# Reshaping an antibody interface on a phosphoesterase

The antibody Fv covered a surface of strands, loops and part of a helix on a phosphoesterase from an Anaerolineae bacterium. All structures and outcomes described here were computed, and none was tested experimentally.

Target: MAEEVAMLFGVVSDTHGYFQPGLRKLFKGVDHILHAGDIDSQSVMAALEEIAPVTAVHGNVDRGLLAARYPAWLDMEVEGHRLLLVHRGGRVLQAEPTLAAILRRICPDIVVYGHTHRAQAGWEGSIYSFNPGLGGRPRLGIRPSAGLLVVEPGRVEGTIHML

Starting design: VH: QVQLVQSGAEVKKPGASVKVSCKASGYTFEEYNIHWVRQAPGQGLEWMGYIKVYYDKAEYNQKFKDRVTMTRDTSTSTVYMELSSLRSEDTAVYYCARSDGSVLSLDYWGQGTLVTVSS VL: DVVMTQSPLSLPVTLGQPASISCRSSQSLLLSDGSNALHWFQQRPGQSPRRLIYKASNRDSGVPDRFSGSGSGTDFTLKISRVEAEDVGVYYCSQSYYKPYTFGGGTKVEIK

Here is the predicted structure of the unmutated complex.
Amino acid sequence: MAEEVAMLFGVVSDTHGYFQPGLRKLFKGVDHILHAGDIDSQSVMAALEEIAPVTAVHGNVDRGLLAARYPAWLDMEVEGHRLLLVHRGGRVLQAEPTLAAILRRICPDIVVYGHTHRAQAGWEGSIYSFNPGLGGRPRLGIRPSAGLLVVEPGRVEGTIHML
Amino acid sequence: QVQLVQSGAEVKKPGASVKVSCKASGYTFEEYNIHWVRQAPGQGLEWMGYIKVYYDKAEYNQKFKDRVTMTRDTSTSTVYMELSSLRSEDTAVYYCARSDGSVLSLDYWGQGTLVTVSS
Amino acid sequence: DVVMTQSPLSLPVTLGQPASISCRSSQSLLLSDGSNALHWFQQRPGQSPRRLIYKASNRDSGVPDRFSGSGSGTDFTLKISRVEAEDVGVYYCSQSYYKPYTFGGGTKVEIK
Repeated sequence: MAEEVAMLFGVVSDTHGYFQPGLRKLFKGVDHILHAGDIDSQSVMAALEEIAPVTAVHGNVDRGLLAARYPAWLDMEVEGHRLLLVHRGGRVLQAEPTLAAILRRICPDIVVYGHTHRAQAGWEGSIYSFNPGLGGRPRLGIRPSAGLLVVEPGRVEGTIHML
Repeated sequence: QVQLVQSGAEVKKPGASVKVSCKASGYTFEEYNIHWVRQAPGQGLEWMGYIKVYYDKAEYNQKFKDRVTMTRDTSTSTVYMELSSLRSEDTAVYYCARSDGSVLSLDYWGQGTLVTVSS
Repeated sequence: DVVMTQSPLSLPVTLGQPASISCRSSQSLLLSDGSNALHWFQQRPGQSPRRLIYKASNRDSGVPDRFSGSGSGTDFTLKISRVEAEDVGVYYCSQSYYKPYTFGGGTKVEIK
């Protein structure tokens, strides 16, 4: 059996075709990168892949090759936790019908999402919700951010970092 | 005031089934998972599994996998644990307990339900 | 399964004297932030368990400061600095690192 190791994820979303240079420093040493959608350019993915292996979903602005290459959502097992990666997430108890269907199928312990451009990290009772915020160019009233997410058998904790 | 109130004591014969209820109040019922732990007379505590209440989806200790079912009813804020094919060694007090998501530990416990299995 | 071993099984203590309970885990419970997935529960006679300590050293709300937890990795200790009559009961350690979650065998604290 492979030896179990705490997983450190770099988490980014809503890059909208712009690779924030601060991600190289922030994601140095992560085991894996999650991109929660609205990638808008393969050049963003190429830059992220230079740092660590990337798993991504497509968002609402991703078209053509990006929409064909990356799924709308995916799930994975991480250190005994079920992780859902989806672009249009949010508060689990307030989920829209399409998200609710995915949630009931997957039954995740961790939901990593984007779309709102508003960073969020925390427990919704027994479910962990994590949005790294706007990962691309600054927008009016919104400072760019990304996240680090630690997942181990007894602990899930994310931190939000301004870029 | 988080409170978990369980159904009353039951006496069963070997081979029967029992269904214990656990009614939650004082918090948003669907947000927190509920675990079941049993304690045989004069013995320690044994984890049976838990239900992801939001999803109505359970995970069981392998020891009980084929005999235990956990469900919930959001309209009454109640979870249920059903144990089938009862044997004398299933005589125990059965507890429900709420999971503290940020700590992954059992922060509030029900009062317990004695299930006695006798011939 | 992670085995949790407590000692002693029975601990008669004189009122006002300290008590110390040991818990050993068959696997490390250390988390990457330096905390531990180890918790302590008190069960008074005829009652359900009550959480006293979470993550090895953090007292729950309403738990007297005479209770303290320490240790890391595989070895943990619960201490009662001055035992009171209300402290009679069985104390359990538990781990929430690997499923199935497991409990120690218990330590019965009695006033002698």

VH lay over the target's L93, L103 to D109 and W123 to I127, while VL met the turn from E152 to R155. Numbering is sequential along each chain, and residues belong to the target unless assigned to VH or VL. Each trial mutated the parent, the best design so far.

## Trial 1

VH changed from Y to F at position 50 and S to N at 99, where it had grazed D109 and S126, respectively. With these mutations, predicted binding came out far weaker than for the parent. No reliable complex emerged, which such slight contacts did not explain.

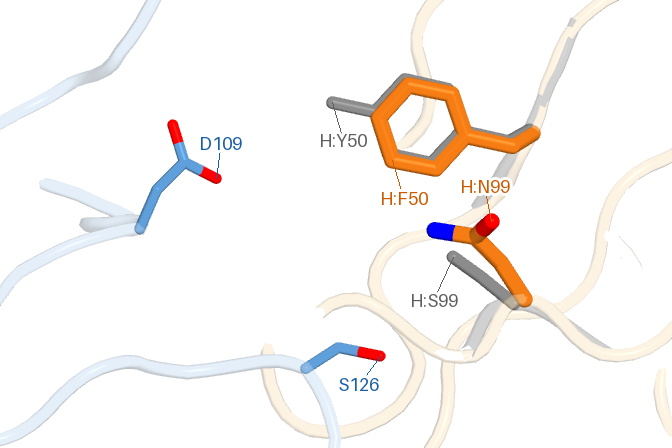
VH Y to F at 50 and S to N at 99, overlaid on the parent's pose near D109 and S126, with old side chains gray, new ones orange and the target blue. Only one of the repeated predictions is pictured each time, with dashes for its possible hydrogen bonds; the text goes by what most predictions agree on, which may be fewer bonds.

## Trial 2

VH changed from E to Y at position 31, N to Q at 33 and L to V at 104, and VL from S to D at 96. VH E31 had touched L93 and, like VH N33, hydrogen-bonded to S126. VH L104 had met G154, which VL S96 brushed.

Once these were made, binding was predicted to be much poorer. The Fv could not be placed reliably, and no single mutation could be blamed.

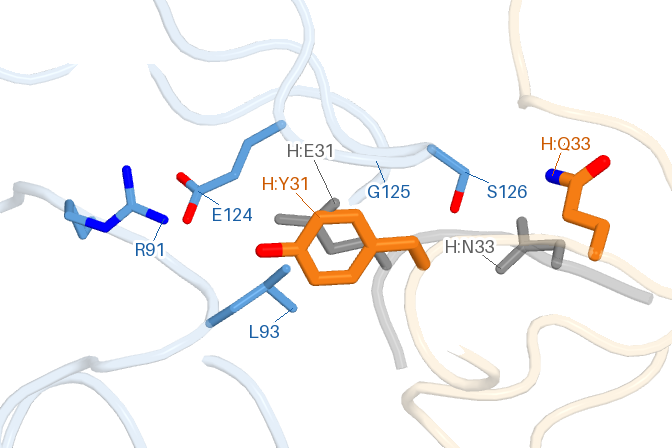
VH E to Y at 31 and N to Q at 33, near L93, E124 and S126.

## Trial 3

VH changed from G to Q at position 101 and L to F at 104, and VL from L to H at 31 and K to R at 99. VH G101 had skimmed W123, VH L104 had met G154, VL L31 had rested on E152, G154 and R155, and VL K99 had grazed G80.

Set against the parent, the variant proved superior in predicted binding and replaced it. VH Q101 reached W123 and S126, and VH F104 added H81 and W123. VL H31 and VL R99 hydrogen-bonded to the backbones of P153 and G80, respectively. Fuller packing and these bonds probably outweighed the loss of VH N33's bond to S126.

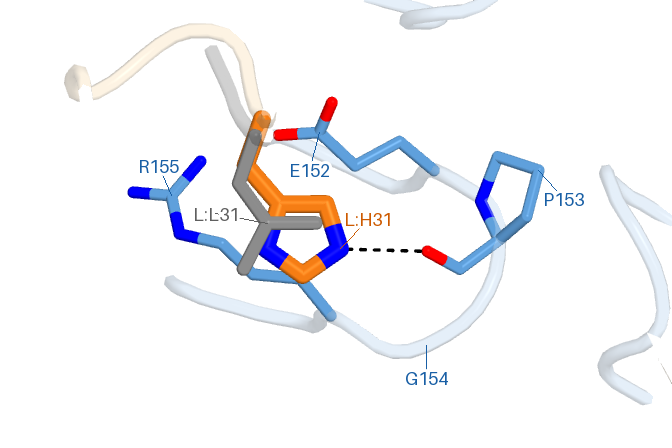
VL L to H at 31, beside E152, P153 and R155.

## Trial 4

VH changed from Y to F at position 54, Y to R at 55, K to P at 57 and F to I at 104. VH Y54 had bonded to the V92 backbone. VH Y55 had nestled among L103, C107, P108 and I127, bonding to the P108 backbone. VH K57 had touched C107, and VH F104 had covered H81, W123 and G154.

Predicted binding came out far weaker, with no dependable pose. Placing a charge at VH 55, against a largely nonpolar patch, was one plausible cause.

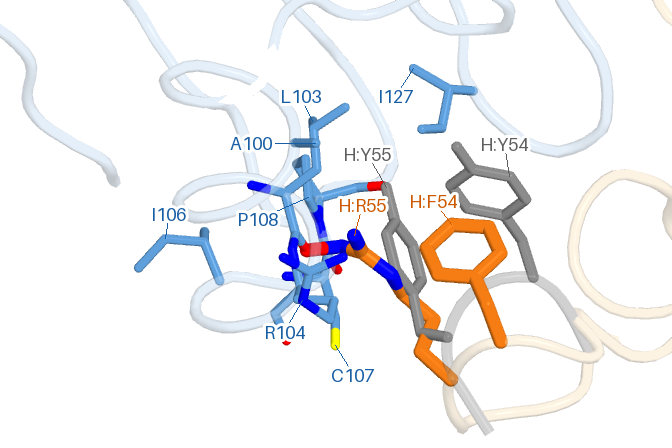
VH Y to R at 55 and Y to F at 54, near L103, P108 and I127.

## Trial 5

VH changed from Y to L at position 54 and S to V at 102, and VL from H to N at 31 and Y to W at 98. The old residues had bonded to V92, brushed W123, bonded to P153 and leaned on P153, respectively.

Binding was expected to be much poorer. Without a credible complex, the effects could not be separated.

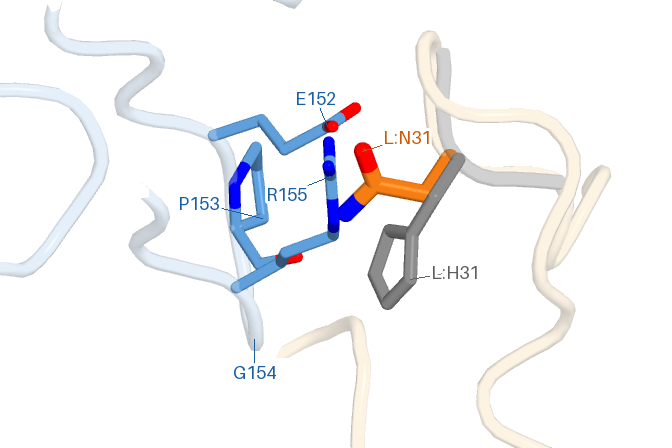
VL H to N at 31, overlaid on the parent's pose near E152 to R155.

## Trial 6

VH changed from Y to R at position 54 and S to D at 102, and VL from Y to F at 97 and Y to W at 98. VH Y54 had contacted V92, L93 and I127, VH S102 had skirted W123, and both VL tyrosines had met P153.

The variant was far inferior in predicted binding and found no settled pose. New charges beside hydrophobic residues may have contributed.

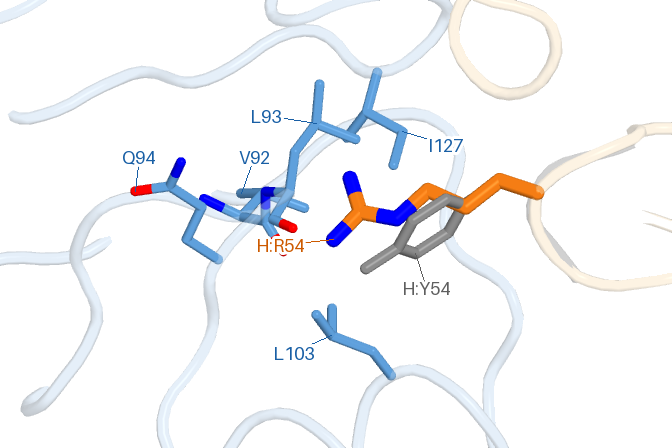
VH Y to R at 54, overlaid on the parent's pose near V92, L93 and I127.

## Trial 7

VH changed from Y to D at position 55, which faced the L103 patch, and S to Y at 102, at the edge of W123. Computed binding came out far weaker, and the pose was uncertain. Aspartate would suit that nonpolar patch poorly, and tyrosine may have crowded W123.

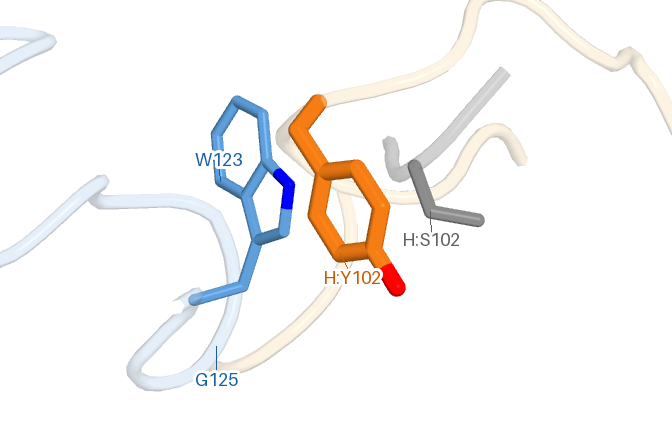
VH S to Y at 102, overlaid on the parent's pose near W123 and G125.

## Trial 8

VH changed from N to S at position 33, and VL from D to Y at 33. VH N33 had only grazed S126, whereas VL D33 had formed a salt bridge with R155, near the like-charged E157.

Binding was predicted to be much poorer. VH S33 gained a hydrogen bond to S126, and VL Y33 lay against V150 and R155. Losing the salt bridge probably accounted for part of the decline.

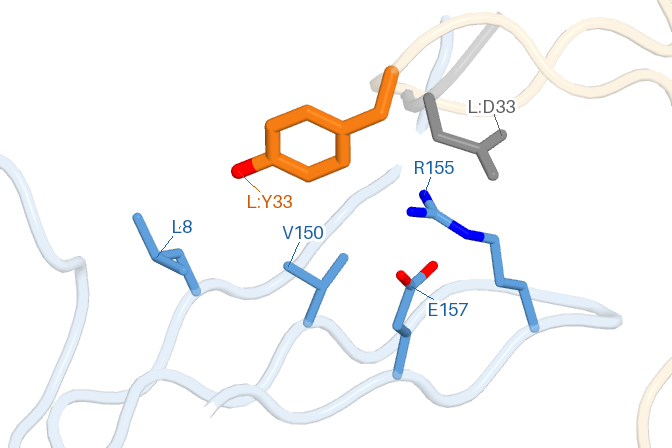
VL D to Y at 33, near V150, R155 and E157.

## Trial 9

VH changed from Y to F at position 55, and VL from D to A at 33, Y to F at 97 and R to L at 99. The old residues had bonded to P108, paired with R155, touched V5 and P153, and bonded to G80, respectively.

The variant was inferior in predicted binding. VH F55 kept the packing but lacked the hydroxyl that bonded to P108. The salt bridge and the G80 and V5 contacts also vanished, so the cost may have been shared.

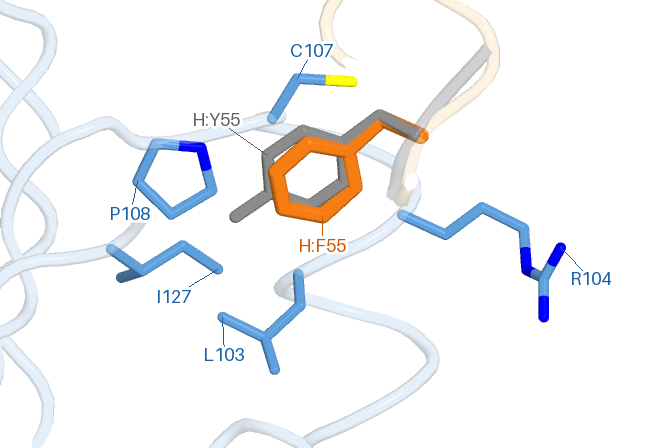
VH Y to F at 55, among L103, C107, P108 and I127.

## Trial 10

VH changed from K to V at position 52 and Y to R at 55. VH K52 had bonded to the C107 backbone and formed a salt bridge with D109, while VH Y55 had occupied the adjoining patch.

Predicted binding came out far weaker, with no trustworthy pose. Valine could make neither of lysine's bonds, and arginine probably suited the patch badly.

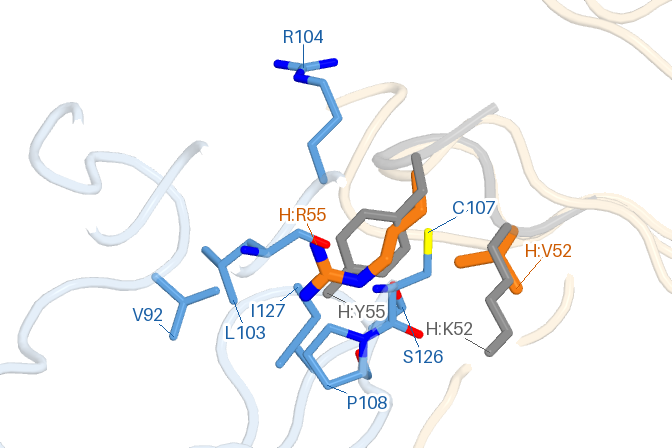
VH Y to R at 55 and K to V at 52, overlaid on the parent's pose near L103, C107 and P108.

## Trial 11

VH changed from Y to F at position 55 and F to N at 104, and VL from S to T at 35 and Y to I at 97. The old residues had bonded to P108, covered H81 and W123, brushed R155, and touched V5 and P153, respectively.

Binding was expected to be poorer. VH F55 again lacked the P108 bond, VL T35 had no lasting contact, and VL I97 kept only P153. VH N104 bonded to the G154 backbone, perhaps a poor exchange for aromatic packing.

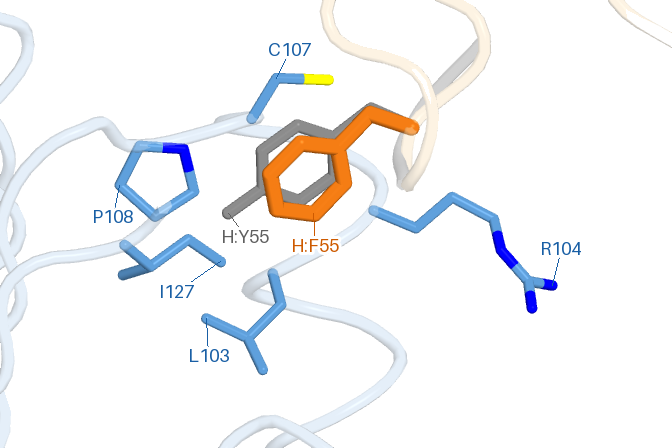
VH Y to F at 55, near L103, R104 and P108.

## Trial 12

VH changed from E to L at position 31 and N to H at 33. VH E31 had touched L93 and G125 and made a backbone bond with S126, which VH N33 only skimmed.

The variant was superior in predicted binding and became the parent. VH L31 kept the backbone bond and lay against L93 and E124, while VH H33 rested on S126 and hydrogen-bonded to it. Removing a negative charge near E124 and firming the hold on S126 could each have helped.

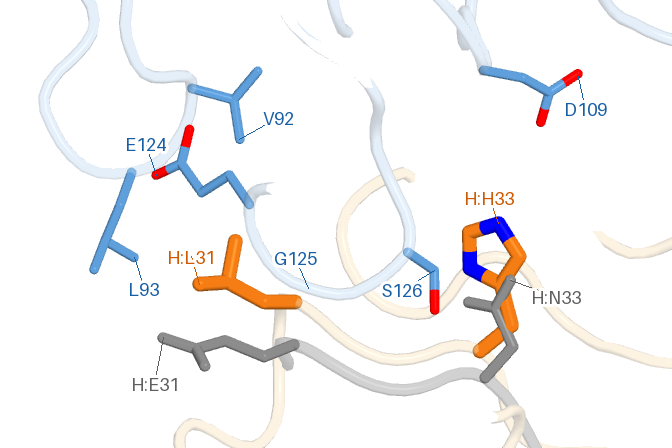
VH E to L at 31 and N to H at 33, near L93, E124 and S126.

## Trial 13

VH changed from Y to N at position 32 and F to H at 104, and VL from H to N at 31 and Y to F at 97. The old residues had met G125, spanned H81, W123, G154 and R155, bonded to P153, and touched V5 and P153, respectively.

Computed binding came out far weaker. VL F97 kept its packing, but both new VH residues hardly reached the target, and VL N31 lacked the P153 bond. Thinner packing probably contributed.

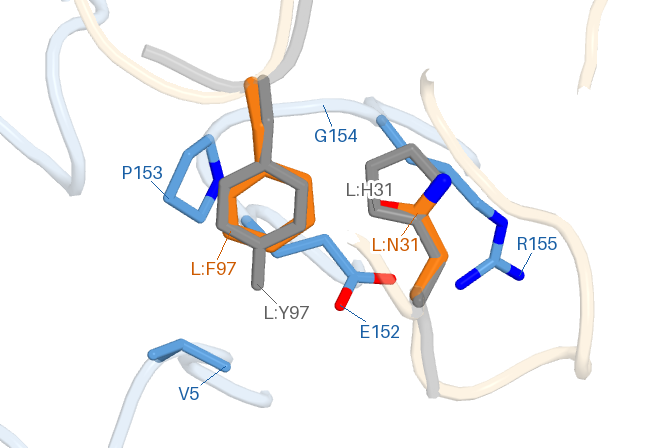
VL H to N at 31 and Y to F at 97, near V5, P153 and R155.

## Trial 14

VH changed from L to E at position 31, where it had met L93 and E124, and VL from H to F at 31, where it had bonded to P153.

Binding was predicted to be poorer. VH E31 gained a bond to S126, but VH H33 lost its own. VL F31 stayed against the turn without bonding to P153. Either the restored charge or the lost bonds could have been responsible.

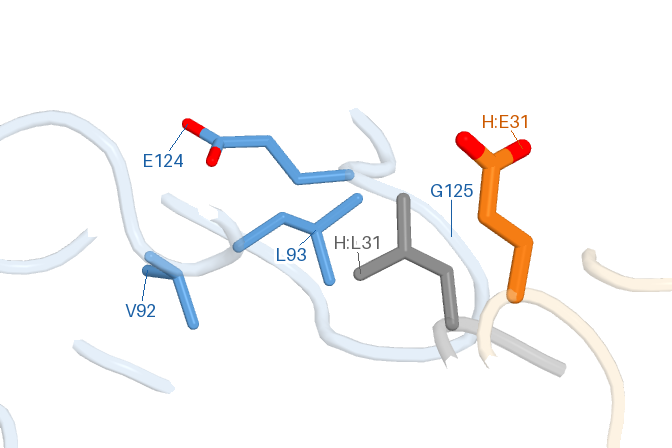
VH L to E at 31, near L93, E124 and G125.

## Trial 15

VH changed from S to T at position 99 and F to D at 104, and VL from H to L at 31 and D to E at 33. The old residues had grazed S126, covered H81 and W123, bonded to P153 and paired with R155, respectively.

The variant was far inferior in predicted binding. VL E33 kept the salt bridge but approached the like-charged E152. VH D104 made little contact, and the bonds to P153 and G80 disappeared. Together these losses probably loosened the interface.

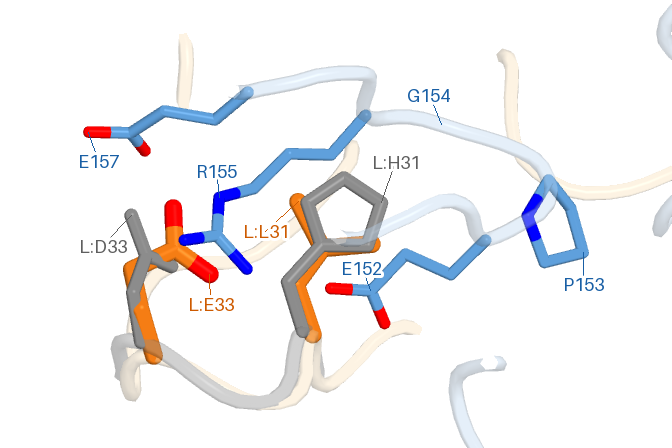
VL H to L at 31 and D to E at 33, near E152, P153 and R155.

## Trial 16

VH changed from Y to F at position 32 and Y to L at 54. VH Y32 had rested on G125, and VH Y54 had touched V92 and bonded to its backbone.

Predicted binding came out stronger, and both mutations were kept. VH F32 and VH L54 retained the packing, and VH Q101 gained a bond to the G125 backbone. The V92 bond thus seemed dispensable, and leucine at VH 54 was unlikely to explain trial 5 alone.

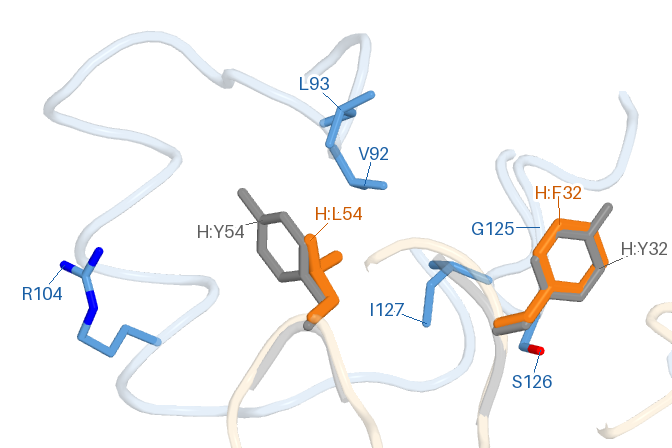
VH Y to L at 54 and Y to F at 32, near V92, L93 and G125.

## What the predictions favored

The best design combined the mutations of trials 3, 12 and 16. It had a confidently modelled interface and was predicted to bind far better than the start.

Final design: VH: QVQLVQSGAEVKKPGASVKVSCKASGYTFELFHIHWVRQAPGQGLEWMGYIKVLYDKAEYNQKFKDRVTMTRDTSTSTVYMELSSLRSEDTAVYYCARSDQSVFSLDYWGQGTLVTVSS VL: DVVMTQSPLSLPVTLGQPASISCRSSQSLLHSDGSNALHWFQQRPGQSPRRLIYKASNRDSGVPDRFSGSGSGTDFTLKISRVEAEDVGVYYCSQSYYRPYTFGGGTKVEIK

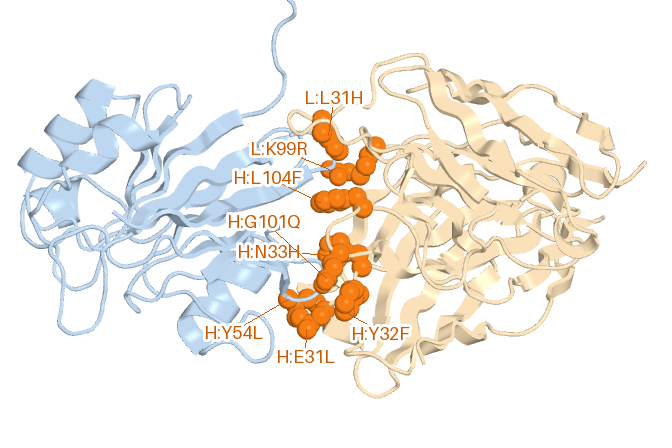
The final complex, with the target pale blue, the binder pale orange and side chains that differ from the start as orange spheres.

Because mutations came in groups, each positional preference remained an inference. In VH, the predictions favored Y55, with its ring on the L103 patch and its hydroxyl on the P108 backbone, beside K52 paired with D109. They favored nonpolar L31, F32 and L54 along the target's V92, L93, E124 and G125, and hydrogen-bonding H33 and Q101 at S126 and G125. The target's W123 appeared to suit a large hydrophobic ring at VH 104 and a small serine at VH 102.

In VL, the predictions favored H31 and R99 as donors to the P153 and G80 backbones, D33 opposite R155, and tyrosines at 97 and 98 against P153. They argued against a charge at VH 55, smaller or polar residues at VH 104, larger ones at VH 102, and giving up the salt bridges to D109 and R155.